Scientist: How does a small helical binder hold on to a surface that mixes oily leucines and prolines with charged glutamates and arginines? It has to cover the first kind without leaving the second short of water or partners. That is the problem posed by this site on a HEAT repeat domain-containing protein from Pseudomonas.

The target sequence is MTCKNATLPEILELSPRLEDADPGVRRLALIELADLELPEALPLLVAALRGDPDPGVRGEAARLLEAWEEDAVVDALCAALADPVPAVADSAAQSLGELKEPAVGRRLLPW

The starting minibinder is SEAERRRPGFAKLDKAAFFLAVIKANRGNKDSEEYKLAVENFERLAKKVKEKGLLPEQQAEFDKLVAEYKAQ

This is the structural model for those sequences.
Amino acid sequence: MTCKNATLPEILELSPRLEDADPGVRRLALIELADLELPEALPLLVAALRGDPDPGVRGEAARLLEAWEEDAVVDALCAALADPVPAVADSAAQSLGELKEPAVGRRLLPW
Amino acid sequence: SEAERRRPGFAKLDKAAFFLAVIKANRGNKDSEEYKLAVENFERLAKKVKEKGLLPEQQAEFDKLVAEYKAQ
Repeated sequence: MTCKNATLPEILELSPRLEDADPGVRRLALIELADLELPEALPLLVAALRGDPDPGVRGEAARLLEAWEEDAVVDALCAALADPVPAVADSAAQSLGELKEPAVGRRLLPW
Repeated sequence: SEAERRRPGFAKLDKAAFFLAVIKANRGNKDSEEYKLAVENFERLAKKVKEKGLLPEQQAEFDKLVAEYKAQ
């Protein structure tokens, strides 16, 4: 009940660390965001997967997103399969494998 | 690489859109912590963009987000 009211400020307070020059700081901030287990943080995790210049940060974002079935997460992981760094693409593929059966069945049948 | 040159701009655009969405959702309660933190984050990001610049097409997109922000 009350967990959502306290959580958006926590997400927003962590957000400046996603701009840190050190990729280690950015990676840790993503882990802290994911540990909140709040869907409101998903856009920031997706943003890191799509846009972080460091492949270690992108790979971490891909791994952290594995727990979520939201369409935006699935779309971001699918796009990351084309990441030029193989380790990132592999992390995305692994996370998609954890979500694959429900999304694939539903998407394939209606087309 | 070209993808590496473009990634910092994509990251800034995605983050700006997130903060703007929070601002829009909370414009009816501008005293809220959520609203104040989102404004602070958006303006910090805009300052960085002004100082460092973005690639021209990314700058155009960022300017659209700034216009939406100012309309709030």

Colleague: The binder meets the site with its first and second helices. All structures and outcomes here come from prediction, with no experimental confirmation.

Scientist: What does K15S do, in the binder's first helix?

Colleague: The score is essentially unchanged, so the starting sequence remains the working design. Lysine forms a salt bridge with target E19 and a hydrogen bond to the backbone of target L18. Serine loses both and only grazes target L44 and A47. Binder F10 settles against target R50, which may compensate.

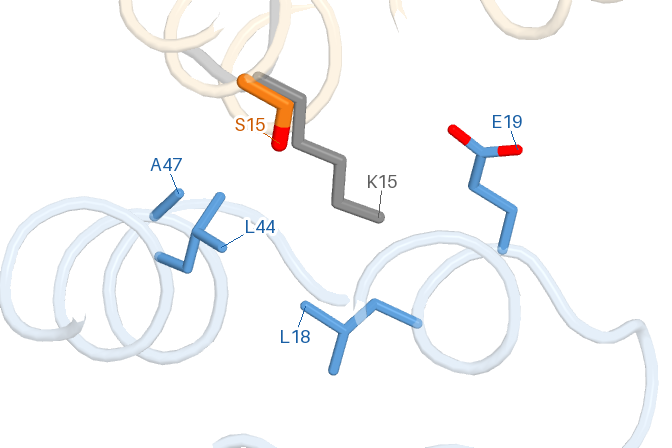
K15S near target L18, E19, L44 and A47, with the old side chain gray, the new one orange and target residues blue. The close-ups each come from a single predicted structure, whose polar contacts are dashed; the text follows the consensus of the predictions, so the two can differ.

Scientist: And F18Q, further along that helix?

Colleague: It is predicted to bind more weakly. Phenylalanine rests against target I11, P43 and L44, a nonpolar patch that probably has little to offer a polar amide. The variant has no reliable placement, so its own contacts are uncertain.

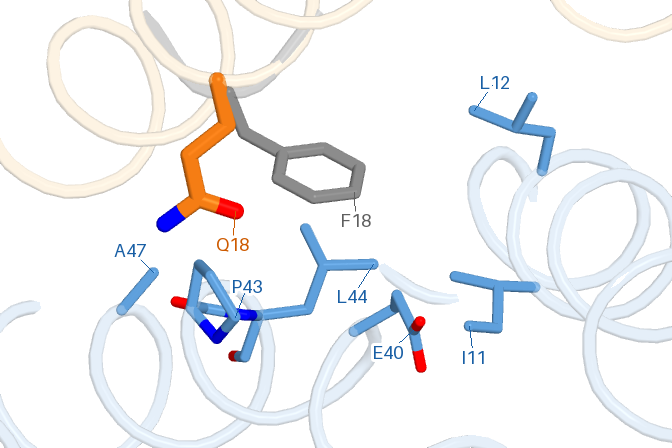
F18Q laid onto the earlier design's pose, near target I11, P43 and L44.

Scientist: How about K48L, in the second helix?

Colleague: That is computed to be favorable, and it joins the working design. Lysine has a salt bridge to target E19 and a hydrogen bond to its backbone, whereas leucine simply lies against that residue. Exposed salt bridges often gain little over contact with water, so covering the glutamate's carbon atoms may be worth more.

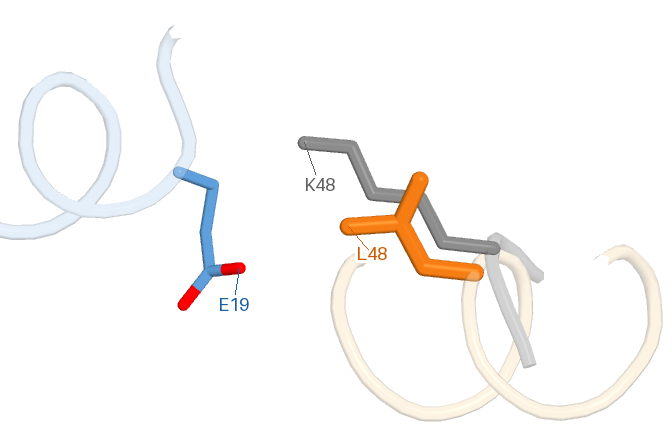
K48L beside target E19.

Scientist: What happens with N41I, in the same helix?

Colleague: The predicted effect is strongly negative, and the binding arrangement becomes uncertain. Asparagine donates a hydrogen bond to the backbone of target L12. Isoleucine's side chain cannot, and may leave that backbone oxygen covered but unpaired.

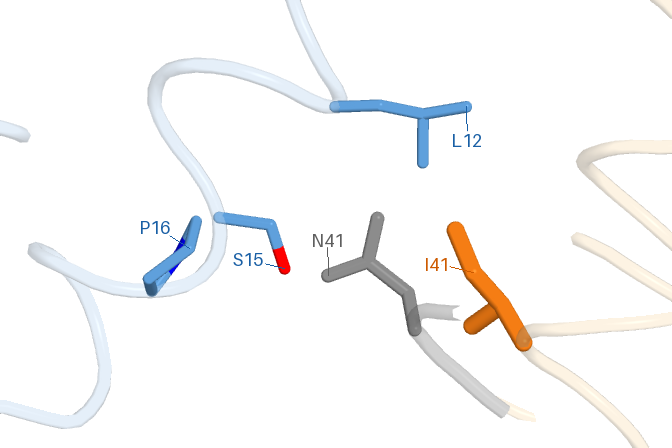
N41I near target L12, S15 and P16.

Scientist: What if the new leucine becomes arginine, L48R?

Colleague: It is inferior by the score. Arginine trades leucine's packing for a hydrogen bond to the backbone of target E19, and binder K15 stops packing against that glutamate too. With leucine ahead of both lysine and arginine, nonpolar contact seems to suit this position.

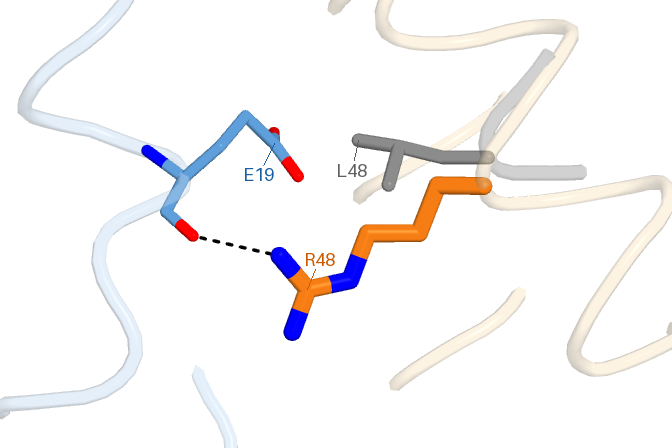
L48R beside target E19.

Scientist: How does L37V fare, earlier in the second helix?

Colleague: It is expected to be a weaker binder. Leucine spans target P9, L12 and E13. Valine is shorter and less comfortable in a helix, either of which could matter, though the model cannot place this variant with confidence.

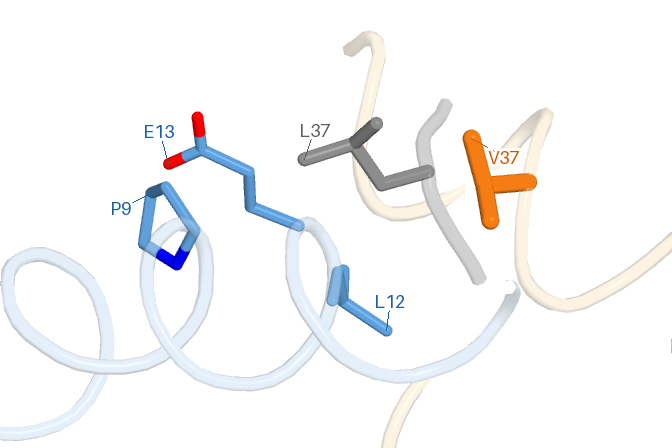
L37V near target P9, L12 and E13.

Scientist: And F18L?

Colleague: This one is predicted to bind much more weakly, with no dependable docking. Leucine is nonpolar, but perhaps lacks the ring's reach across target I11, P43 and L44. The contacts don't explain why it fares worse than glutamine.

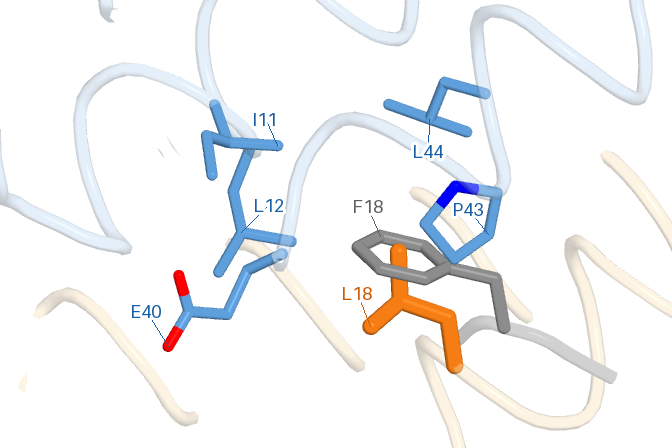
F18L near target I11, P43 and L44.

Scientist: What does this round make of E34D, early in the second helix?

Colleague: It is computed to be highly unfavorable, and the pose is in doubt. Glutamate leans on target L8 and P9. Aspartate keeps the charge but is one carbon shorter, which suggests that reach, or glutamate's greater liking for helices, is what counts.

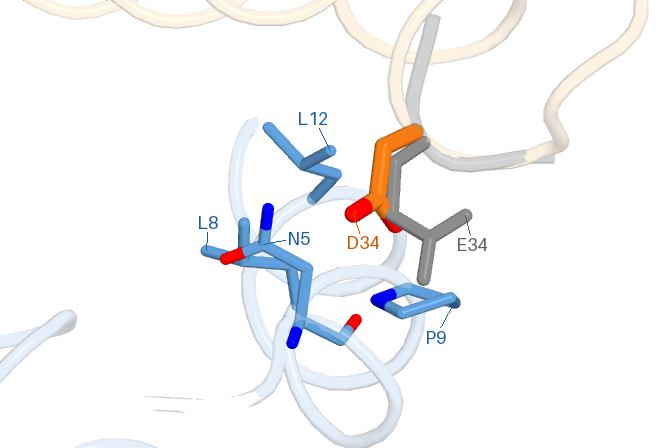
E34D near target N5, L8, P9 and L12.

Scientist: What about L37H?

Colleague: It is far inferior by the score, and no trustworthy pose emerges. A flat, polar imidazole is probably a poor match where leucine nestles against target P9 and L12.

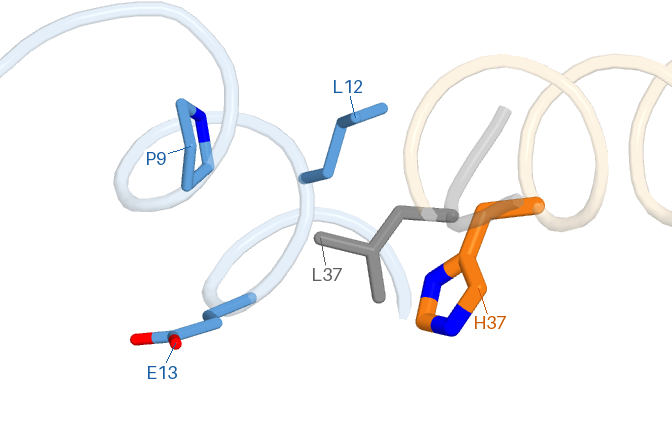
L37H near target P9, L12 and E13.

Scientist: Back in the first helix, what does F10I do?

Colleague: The predicted effect is strongly positive, so the working design now carries F10I/K48L. Phenylalanine only brushes target R50, while isoleucine sits against both R50 and G51. Glycine leaves the target's backbone accessible, and a compact, branched side chain may fit there more closely than a ring.

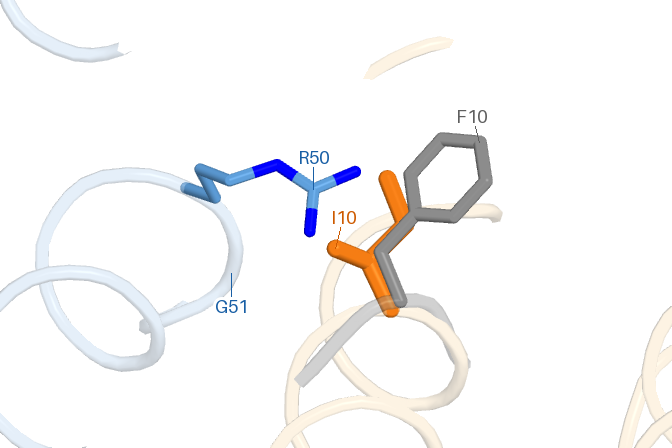
F10I beside target R50 and G51.

Scientist: And D14S, a helical turn away?

Colleague: It is expected to be a much weaker binder. Serine keeps aspartate's contact with target A47 but loses the salt bridge to target R50. That points to this charge pair as an anchor.

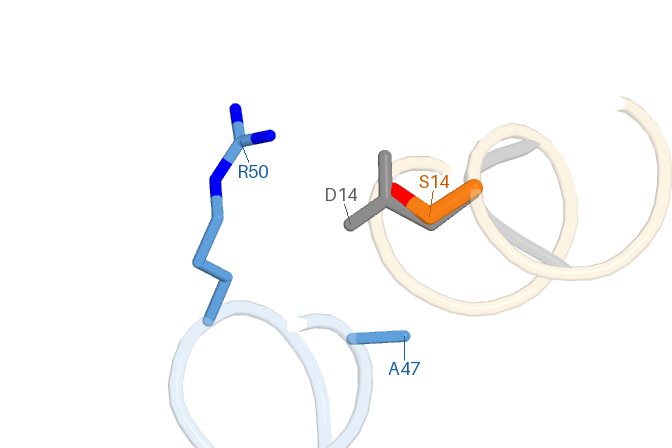
D14S beside target A47 and R50.

Scientist: How does F18W turn out?

Colleague: It is computed to be unfavorable. Tryptophan keeps phenylalanine's contacts with target I11, P43 and L44 and adds L8 and L12, but binder V22 loses its hold on target L8. The larger ring may crowd its neighbor, so touching more residues need not mean fitting better.

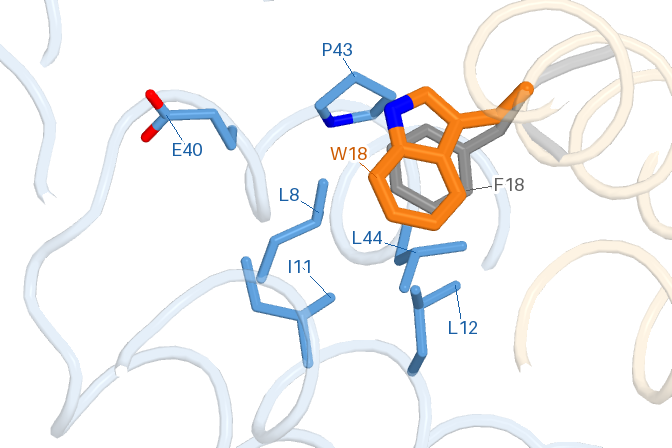
F18W near target L8, I11, L12, P43 and L44.

Scientist: What comes of L37E?

Colleague: It is predicted to bind far more weakly. Glutamate still touches target L12, but gives up leucine's packing against P9 and E13 and brings a negative charge close to E13. Repulsion probably compounds the lost fit, despite a new contact between binder E34 and target N5.

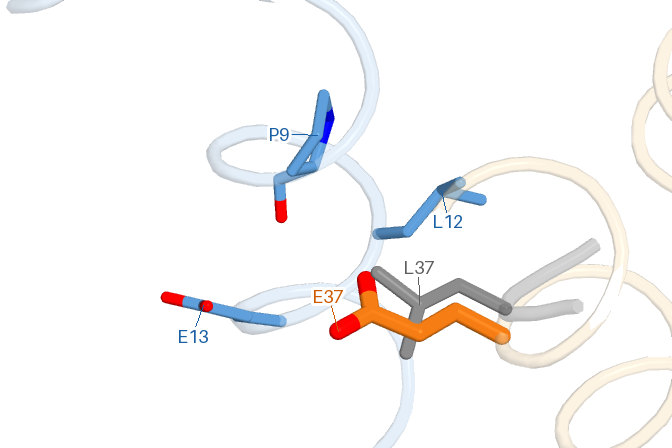
L37E near target P9, L12 and E13.

Scientist: And I10P?

Colleague: By the score it is greatly inferior. Isoleucine's contacts with target R50 and G51 vanish, and proline makes no lasting ones. Proline also lacks the backbone NH that helices use for hydrogen bonding, so it may distort this stretch. Binder R7 gains a hydrogen bond to the backbone of target R50, apparently too little to compensate.

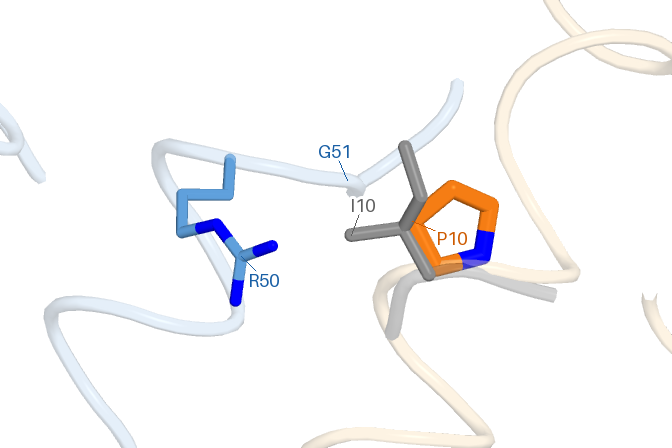
I10P near target R50 and G51.

Scientist: What does K15R give?

Colleague: It is superior by the score, making the working design F10I/K15R/K48L. Arginine keeps lysine's salt bridge with target E19 and its hydrogen bond to the backbone of target L18, and also packs against both residues. Since serine matched lysine earlier, the gain plausibly comes from that added packing more than from charge.

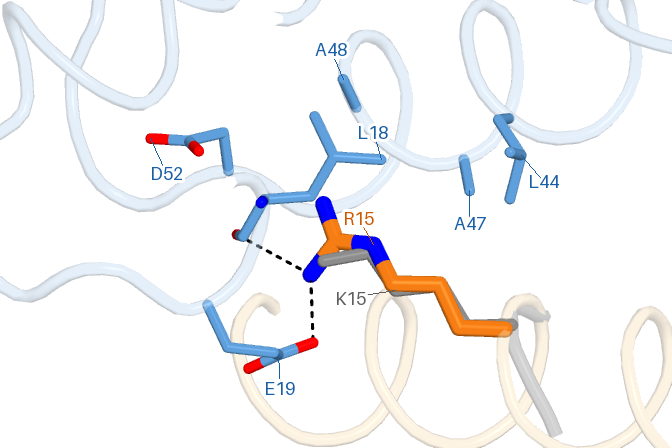
K15R with target L18, E19 and nearby L44, A47, A48 and D52.

Scientist: What about reversing a charge in the second helix, with E33R?

Colleague: The predicted effect is neutral, and the swap is not kept. Both side chains touch target P9, and arginine turns a like-charge encounter with target E13 into a salt bridge. Water may screen these charges, but the contacts alone don't explain the lack of gain.

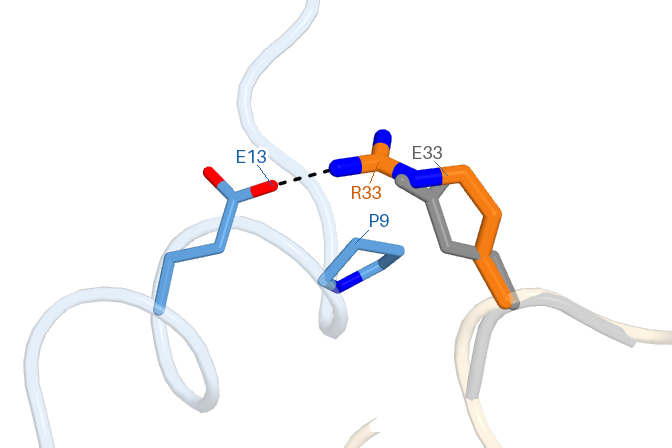
E33R beside target P9 and E13.

Scientist: And R44Y, in that helix too?

Colleague: It is predicted to bind about as tightly, so arginine stays. Arginine rests on target P16, while tyrosine moves to target E19, and binder R15 loses its packing there. The gains and losses may simply cancel.

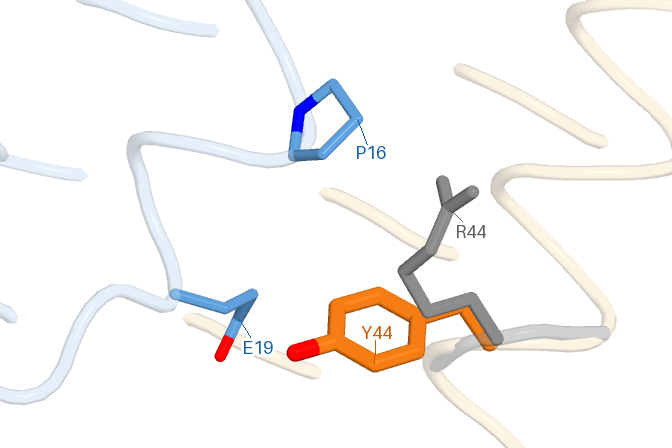
R44Y near target P16 and E19.

Scientist: Which design comes out best overall?

Colleague: The one carrying F10I/K15R/K48L, which is far superior to the start by the score and has a confidently modelled interface.

Its sequence is SEAERRRPGIAKLDRAAFFLAVIKANRGNKDSEEYKLAVENFERLAKLVKEKGLLPEQQAEFDKLVAEYKAQ

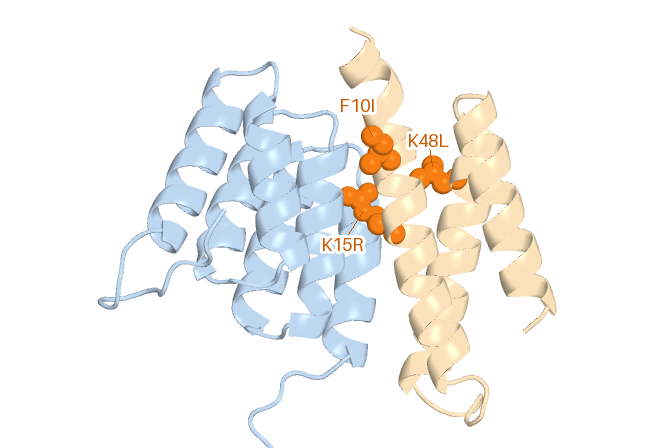
The final complex, with the target pale blue, the binder pale orange and the side chains changed from the start as orange spheres.

Scientist: So what does this target want from a binder?

Colleague: The predictions favor closely fitted nonpolar side chains. Binder position 18 prefers phenylalanine against target I11, P43 and L44, and position 37 prefers leucine across target P9, L12 and E13. Isoleucine suits position 10 against target R50 and G51, as leucine suits 48 against target E19.

They also favor particular polar residues: aspartate at binder 14 to pair with target R50, asparagine at 41 for the backbone of target L12, arginine at 15 to both bond and pack at target L18 and E19, and full-length glutamate at 34 against target L8 and P9. Binder positions 33 and 44 look more tolerant, though each has only one swap to judge by.

The predictions argue against resizing the side chain at binder 18, shortening those at 34 or 37, putting polar groups at 18 or 37, placing proline at 10, or removing the polar groups at 14 and 41. An extra salt bridge is not by itself a reason to expect tighter binding.